# Nanobody edits at the surface of a bacterial DUF1428 protein

The nanobody covered a surface of helices, strands and loops on a bacterial DUF1428 domain-containing protein, where exposed hydrophobic side chains lay among charged ones and near both ends of the chain. All structures and binding outcomes described here came from computation, not from experiment.

Target sequence, possibly one domain of a larger protein: MTYIDGFLTPVPVAMKKRYLEHARTTALVFRSHGALAVMENWGDDLPDGDATSIRKAVLCREDETVCLAWVVWPDKQTRDAALMKVFTDPKLSRDQNPAPYDGKRLIRGGFQTVVFESAEVG

Starting nanobody: QVQLVESGGGLVQAGGSLRLSCAASRSISSISLIGWYRQAPGKQRELVADISSSGTENYADSVKGRFTIARDNAKNTAYLQMNSLKPEDTAVYYCNAFNLRNPGGLLWGQGTQVTVSS

Predicted complex (target, then binder):
């Protein structure tokens, strides 16, 4: 059963192009360490909530949006072995892949896939 | 269901070559990704290489320049050419098939042993 890493990142809207460059490099590094797929999504419709919201979760500022990303792994074992290698890969160093956002407000976690439904084309 | 069967493993001296095959029981033309992972004794399973339906290849750094992955949709088979083998390449090699339409349906082969002697 596949395993998922999820990320919410507050990113200044003005930095969209630089974020896409950073995210593409990051995705390729995840792939080189065994991730099956990576998806990066730029926030478009992020409703305010009463108690919480996606924006509140990352302390998103007026000039920022939130990016939602996920990484699909073949299993948790592969993900656990790879994660430190990804985060220490020289291709993702500050010099090689500078982040155009405040990394202190990025949140992330690991998730087991428990339900999957899709349109199937036979 | 798609079934995957690996073959081509064996014993080889350092510097030698092996070619692994991953034969699928059904058409692979629509499968998003076919790949090879390996697990050495006492270690975690790790990526070796994968190849997309469009032919895009992806390699672990430890095998770049030595290993080549290929996919033959007409024969429903993926291949891993392993050149310049080292003792550290000793592992059970598993192929897998992954489809973006069914990410929970990742399929694994049973594995084939590769042993590289010094």

Residues were numbered sequentially along each chain, without an antibody numbering scheme. Each variant was built on the best design so far, called the reference, and compared with it. The starting nanobody was the first reference.

## The target's Arg31 and Phe116 sites

Variant 1 combined Asp50→Tyr in CDR2 with Pro103→Trp in CDR3. The binder's Asp50 had formed a salt bridge with target Arg31, and Pro103 had rested against target Phe116. The variant underperformed the reference in silico by a wide margin and yielded no reliable pose. Loss of the charge pair or crowding by two large rings could have been responsible.

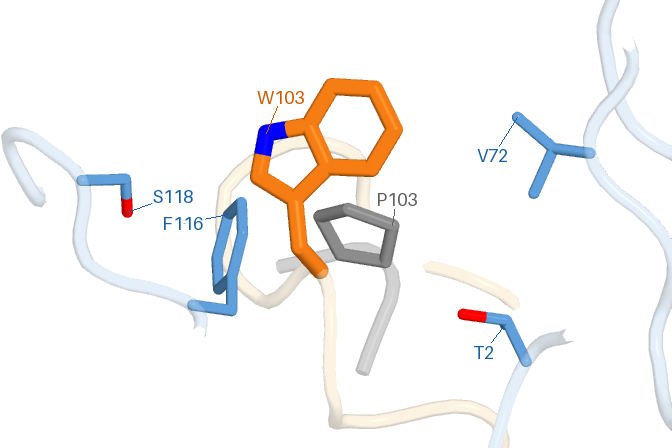
Pro103→Trp laid onto the earlier design's pose, with the old side chain in gray, the new one in orange, and target Thr2, Val72, Phe116 and Ser118 in blue. In every panel, a dashed line is a polar contact in that particular model; only those that persist from model to model count as bonds in the text.

Variant 2 carried Leu33→Ala in CDR1 and Leu100→Thr in CDR3. Leu33 had lain against target Arg31 and Leu36, while Leu100 had only grazed target Ala37. In silico, the pair greatly underperformed. The binder could not be placed with confidence, perhaps because alanine was too short to cover the nonpolar surface that Leu33 had reached.

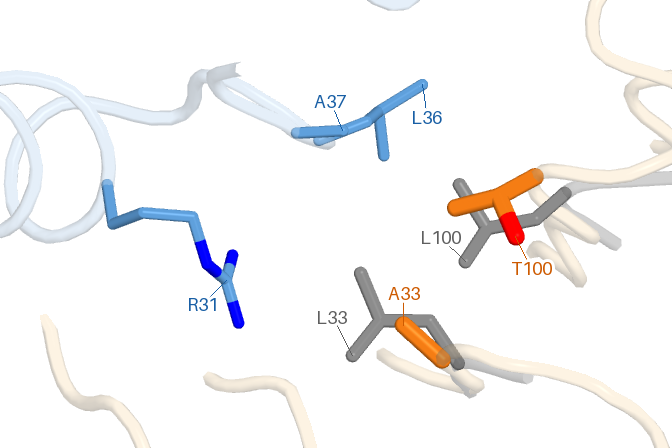
Leu33→Ala and Leu100→Thr, with target Arg31, Leu36 and Ala37.

In variant 3, Asn58→His accompanied Gly104→Gln. The binder's Asn58 had packed against target Arg31 and hydrogen-bonded to its backbone, and Gly104 had brushed target Met1, Thr2 and Phe116. This variant also underperformed heavily in silico, with no dependable binding mode. Histidine may have missed the hydrogen-bond geometry of asparagine, or glutamine may have fitted poorly in place of glycine.

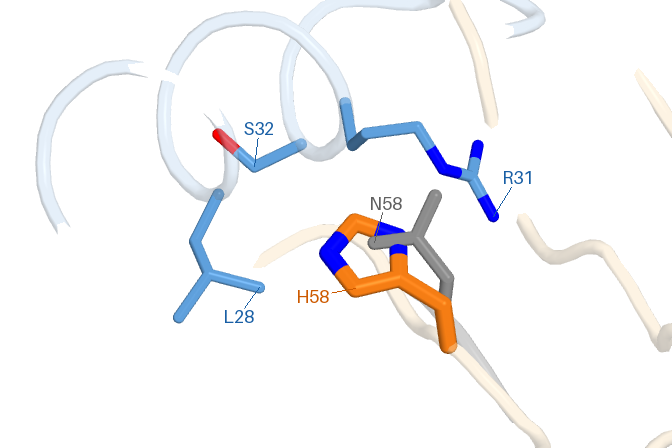
Asn58→His, with target Leu28, Arg31 and Ser32.

Variant 4 made two CDR3 edits, Asn102→Gly and Leu106→Tyr. Asn102 had contacted target Phe116, and Leu106 had sat on target Leu36 and Pro74. It underperformed in silico, and its pose was uncertain. Glycine removed a contacting side chain and may have loosened the loop, while tyrosine may have been too long for its site.

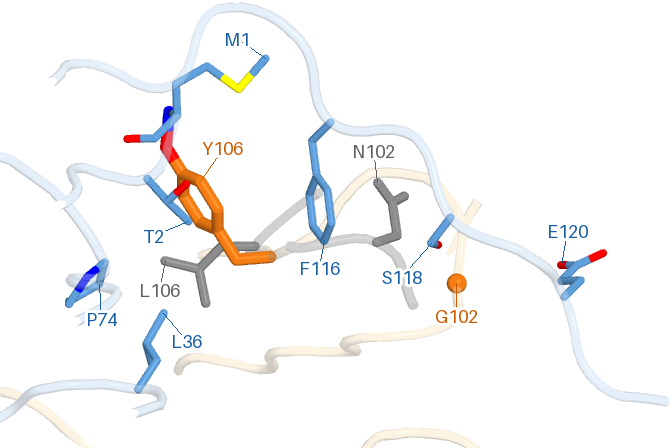
Leu106→Tyr and Asn102→Gly, with target residues including Thr2, Leu36, Pro74 and Phe116.

Variant 5 paired Leu33→Phe, at the contact with target Arg31 and Leu36, with Gly104→Tyr, where the glycine had lightly touched target Met1, Thr2 and Phe116. It fell far below the reference, underperforming in silico without a credible pose. One or both positions may have lacked room for an aromatic ring.

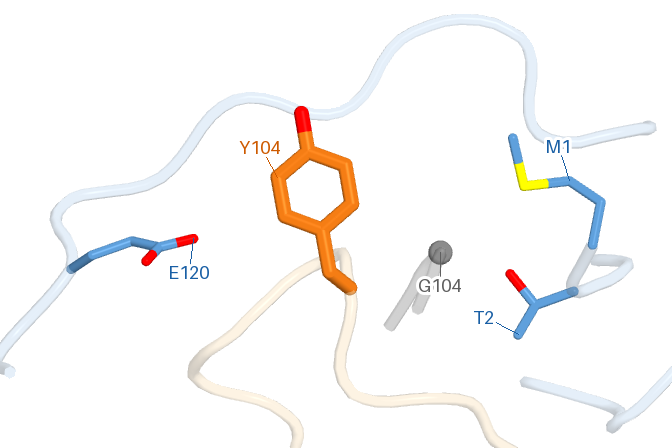
Gly104→Tyr laid onto the earlier design's pose, with target Met1, Thr2 and Glu120.

Variant 6 joined Pro103→Ile to Gly104→Ala, altering the proline that lay on target Phe116 and the loosely contacting glycine beside it. It outperformed the reference in silico and replaced it. Both new residues packed against Phe116, and both hydrogen-bonded through their backbones to target Thr2, with Ala104 engaging the threonine's own backbone. The binder's Arg101 lost its packing against target Val121. Replacing proline freed a backbone NH and alanine added a small nonpolar group, which together may have seated the loop better against the target's N-terminus.

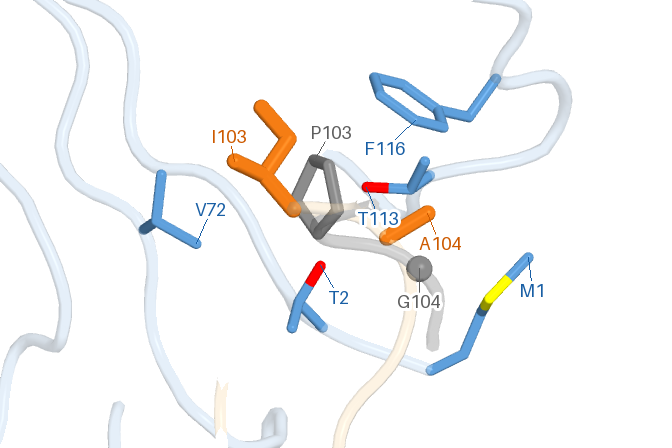
Gly104→Ala and Pro103→Ile, with target Met1, Thr2, Val72, Thr113 and Phe116.

## Around the target's Arg31 and Leu36

Variant 7 introduced Asp50→Glu and Tyr59→Phe into the new reference. Asp50 had been paired with target Arg31, and Tyr59 had made only slight contact with target Ser32. Although both edits were conservative, the variant strongly underperformed in silico and gave no trustworthy pose. Glutamate kept the charge, so the salt bridge may have depended on side-chain length, although the missing tyrosine hydroxyl could also have mattered.

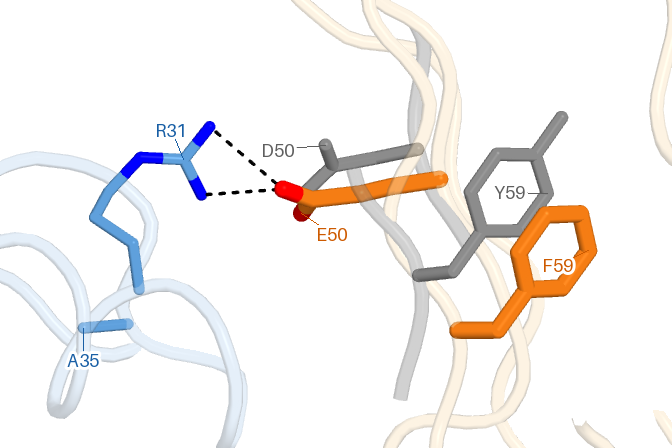
Asp50→Glu and Tyr59→Phe, with target Arg31 and Ala35.

Variant 8 comprised Asp50→Ser, again at the salt bridge to target Arg31, and Ile103→Gln, where isoleucine had covered target Phe116 and bonded through its backbone to target Thr2. Its underperformance in silico was large, and no pose could be assigned confidently. Serine could not pair charges with arginine, and glutamine was probably a poorer partner for the phenyl ring.

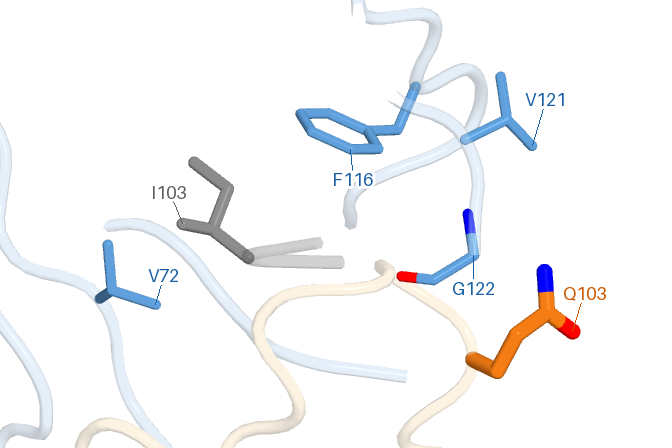
Ile103→Gln laid onto the earlier design's pose, with target Val72, Phe116, Val121 and Gly122.

Three leucines were replaced in variant 9 through Leu33→Phe, Leu100→Gly and Leu106→Ile. Leu33 had touched target Leu36, Leu100 had skimmed target Ala37, and Leu106 had covered target Leu36 and Pro74. The combination severely underperformed in silico, leaving the binding mode unresolved. Phenylalanine at binder position 33 had appeared in variant 5 too and was a plausible cause, though a more flexible CDR3 was another.

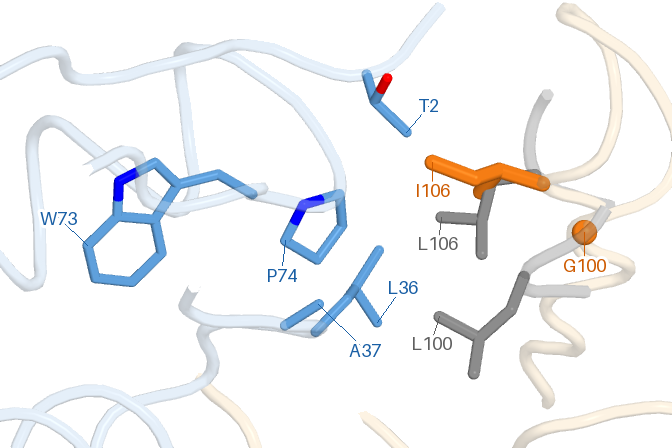
Leu106→Ile and Leu100→Gly laid onto the earlier design's pose, with target Thr2, Leu36, Ala37, Trp73 and Pro74.

Variant 10 added two acidic groups with Leu33→Asp and Asn58→Asp. The leucine had rested on target Leu36, and the asparagine had contacted target Arg31 and bonded to its backbone. The reference stayed far ahead, as the variant underperformed in silico and lacked a convincing pose. Despite the nearby arginine, aspartate was probably unsuited to the hydrophobic Leu36, and at binder position 58 it could not donate a hydrogen bond to a backbone carbonyl.

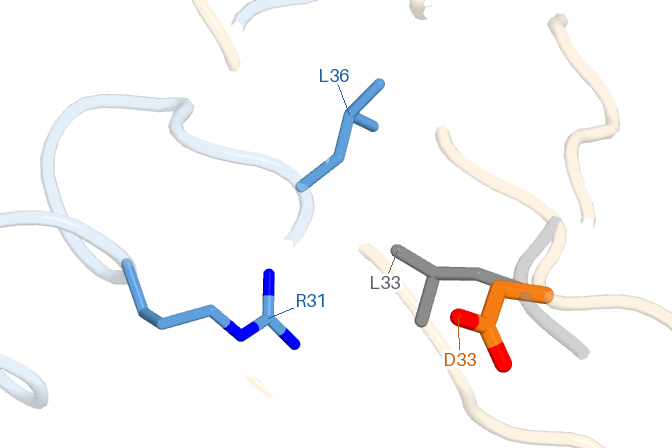
Leu33→Asp laid onto the earlier design's pose, with target Arg31 and Leu36.

Variant 11 consisted of Leu33→Ile, at the contact with target Leu36, and Tyr59→Trp, at the marginal contact with target Ser32. It underperformed in silico. Both new side chains kept those contacts, and the binder's Arg101 gained a backbone hydrogen bond to target Ser118. However, the binder's Gln44 left target Gln77, Asn102 left target Phe116, and Ile103 lost its bond to target Thr2. These scattered changes suggested a small shift of the whole binder.

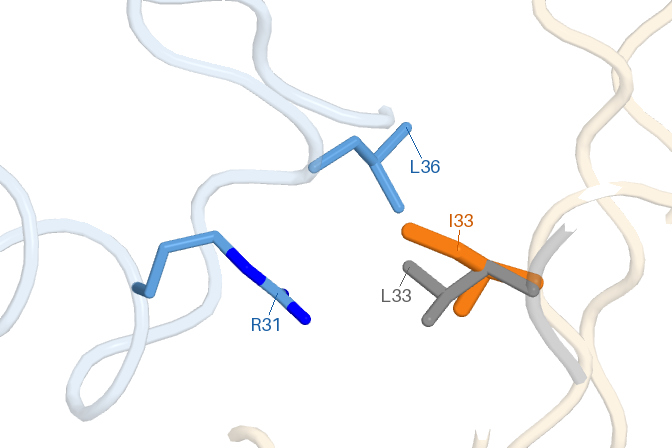
Leu33→Ile, with target Arg31 and Leu36.

## The interface rim and the base of CDR3

Variant 12 carried Thr56→Arg in CDR2 and Gly105→Ala in CDR3. Thr56 had made no persistent contact with the target, and Gly105 had only brushed target Thr2. Outperforming in silico, this variant became the reference. Arg56 remained without a steady partner and Ala105 still just grazed Thr2, while the binder's Gln44 gained a hydrogen bond to target Gln77. Alanine may have stiffened the loop, but the contacts at the edited positions did not explain the gain.

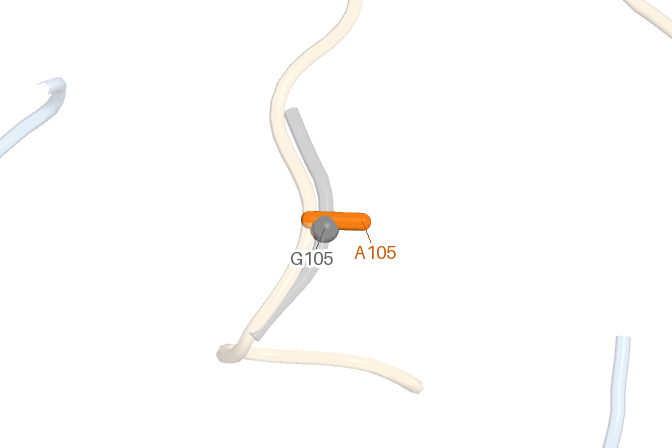
Gly105→Ala, with no target residue close enough to be drawn.

Variant 13 brought together Ser32→Asn in the binder's CDR1 with Asn96→Leu and Asn99→Ser in CDR3. None of the original residues had touched the target consistently. The variant underperformed the new reference in silico. Leu96 came into light contact with target Leu36 and Pro74, and the other two stayed uninvolved, but the binder's Ala104 lost its backbone hydrogen bonding to target Thr2. An indirect change in loop shape was a likely explanation.

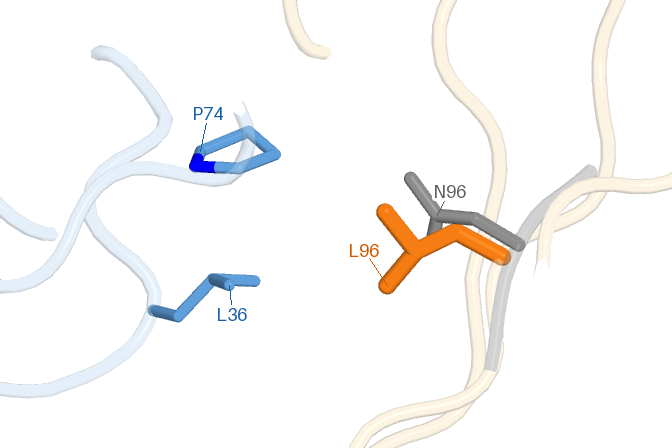
Asn96→Leu, with target Leu36 and Pro74.

Variant 14 repeated Asn96→Leu and Asn99→Ser, this time with Ser29→Ile, another edit at a position without lasting target contact. In silico it too underperformed. Leu96 again grazed target Leu36 and Pro74. The binder's Arg101 gained packing and a salt bridge with target Glu120, and Leu106 reached target Thr2, but the hydrogen bonds from Ala104 to Thr2 and from Gln44 to target Gln77 were lost. The repeated loss at Ala104 pointed toward the shared CDR3 edits.

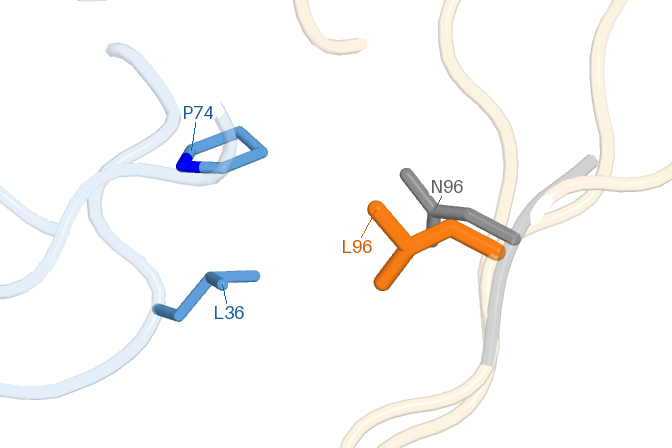
Asn96→Leu in this variant, beside target Leu36 and Pro74.

Variant 15 combined Ser30→Gly, Asn96→Leu and Leu106→Pro. Ser30 and Asn96 had lacked steady target contacts, whereas Leu106 had lain on target Leu36 and Pro74. The variant outperformed the reference in silico, and all three edits were carried forward. Pro106 kept both contacts and added target Thr2, Leu96 lightly touched Leu36 and Pro74, and Gly30 made no regular contact. The binder's Gln44 no longer packed against target Gln77.

Proline may have restrained the loop while offering a compact nonpolar face, although its contribution was not isolated. Because the bond from Ala104 to Thr2 survived alongside Leu96 here, Asn99→Ser became the likelier cause of its loss in variants 13 and 14.

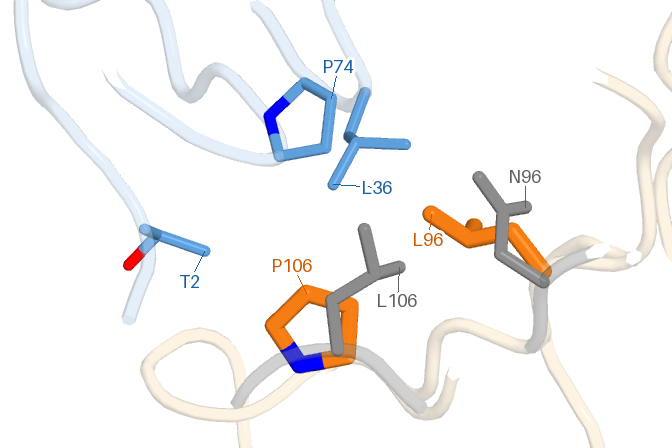
Leu106→Pro and Asn96→Leu, with target Thr2, Leu36 and Pro74.

## The CDR3 tip and the CDR1 contact

Variant 16 made the edits Arg101→His, Asn102→Leu and Ala104→Trp. Arg101 had formed a salt bridge with target Glu120 and a backbone hydrogen bond to target Ser118. Asn102 and Ala104 had both contacted target Phe116, and Ala104 had bonded to the backbone of target Thr2. The result was marked underperformance in silico. His101 packed against target Val121 in place of the polar contacts, Leu102 scarcely reached Phe116, and Trp104 lay on target Thr113 and Phe116. Neither Ile103 nor Trp104 bonded to Thr2, suggesting that the large ring had displaced the loop and that its packing could not offset the lost polar interactions.

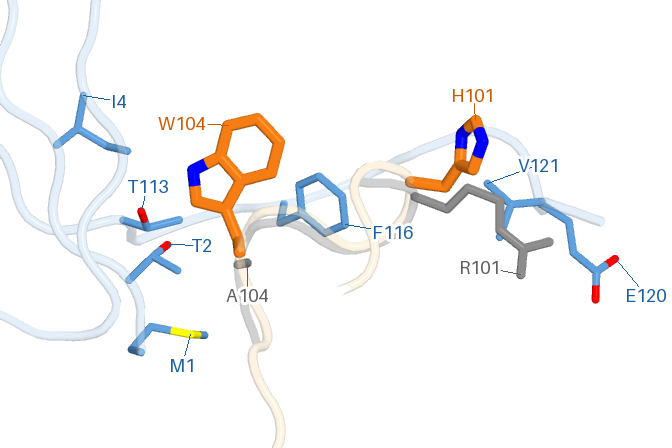
Ala104→Trp and Arg101→His, with target residues including Thr2, Thr113, Phe116, Glu120 and Val121.

Variant 17 paired Leu33→Tyr with Tyr59→Ser. Leu33 had packed against target Arg31 and Leu36, and Tyr59 had grazed target Ser32. By a large margin, the variant underperformed in silico. Ser59 still brushed Ser32, but Tyr33 lost Leu36 and only just touched Arg31. The ring probably could not fit where leucine had, in keeping with the earlier phenylalanine variants.

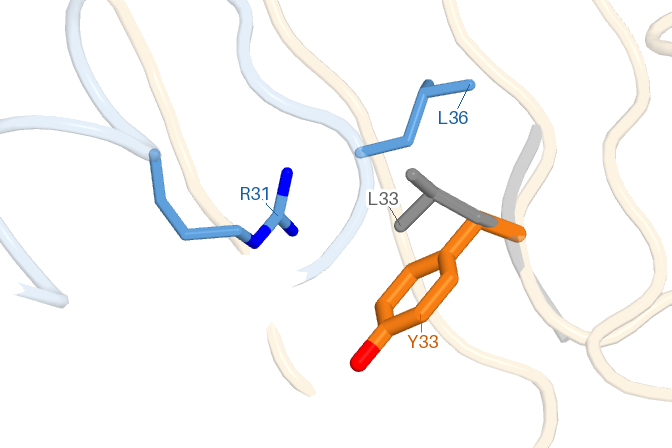
Leu33→Tyr, with target Arg31 and Leu36.

## The interface as a whole

The best design was variant 15, which had accumulated Ser30→Gly, Thr56→Arg, Asn96→Leu, Pro103→Ile, Gly104→Ala, Gly105→Ala and Leu106→Pro. It far outperformed the starting nanobody in silico, and its interface was predicted with moderate confidence.

Final sequence: QVQLVESGGGLVQAGGSLRLSCAASRSISGISLIGWYRQAPGKQRELVADISSSGRENYADSVKGRFTIARDNAKNTAYLQMNSLKPEDTAVYYCLAFNLRNIAAPLWGQGTQVTVSS

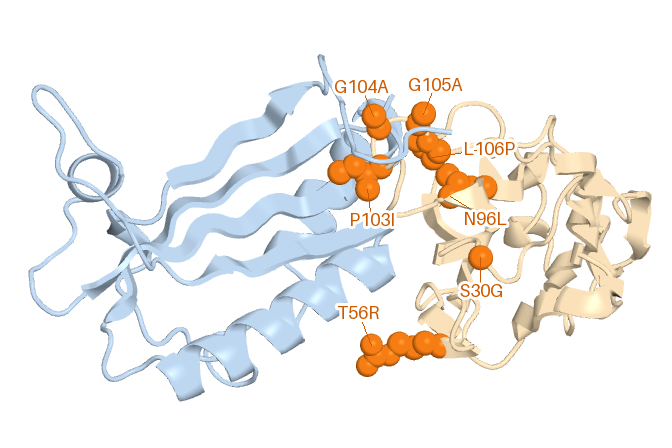
The whole final complex, with the target in pale blue, the binder in pale orange, and side chains that differ from the start as orange spheres.

The unedited framework supplied much of the modelled contact. The binder's Tyr37 hydrogen-bonded to the backbone of target Gly34, Leu47 covered target Ser32 to Gly34, and Trp108 rested on target Pro74. Its Arg45 and Asp61 formed salt bridges with target Asp75 and Lys91, respectively, though Asp61 also lay near the like charge of target Asp89. These positions and the binder's Phe98, on target Leu36 and Val72, were never varied.

Because edits always came in groups, preferences at single positions remained inferences. Around target Arg31 and Leu36, the predictions favored a short acid at binder position 50, a hydrogen-bonding amide at 58 and leucine at 33, and every variant altering one of these underperformed. In CDR3 they favored arginine at 101 for target Glu120, asparagine at 102 and nonpolar isoleucine at 103 against target Phe116, small alanines at 104 and 105, and a compact proline at 106 over target Leu36 and Pro74. They argued against aromatic rings at binder positions 33, 103, 104 and 106, against charge at 33, and against edits, even away from the contact surface, that disturbed the loop's backbone hydrogen bonds to target Thr2.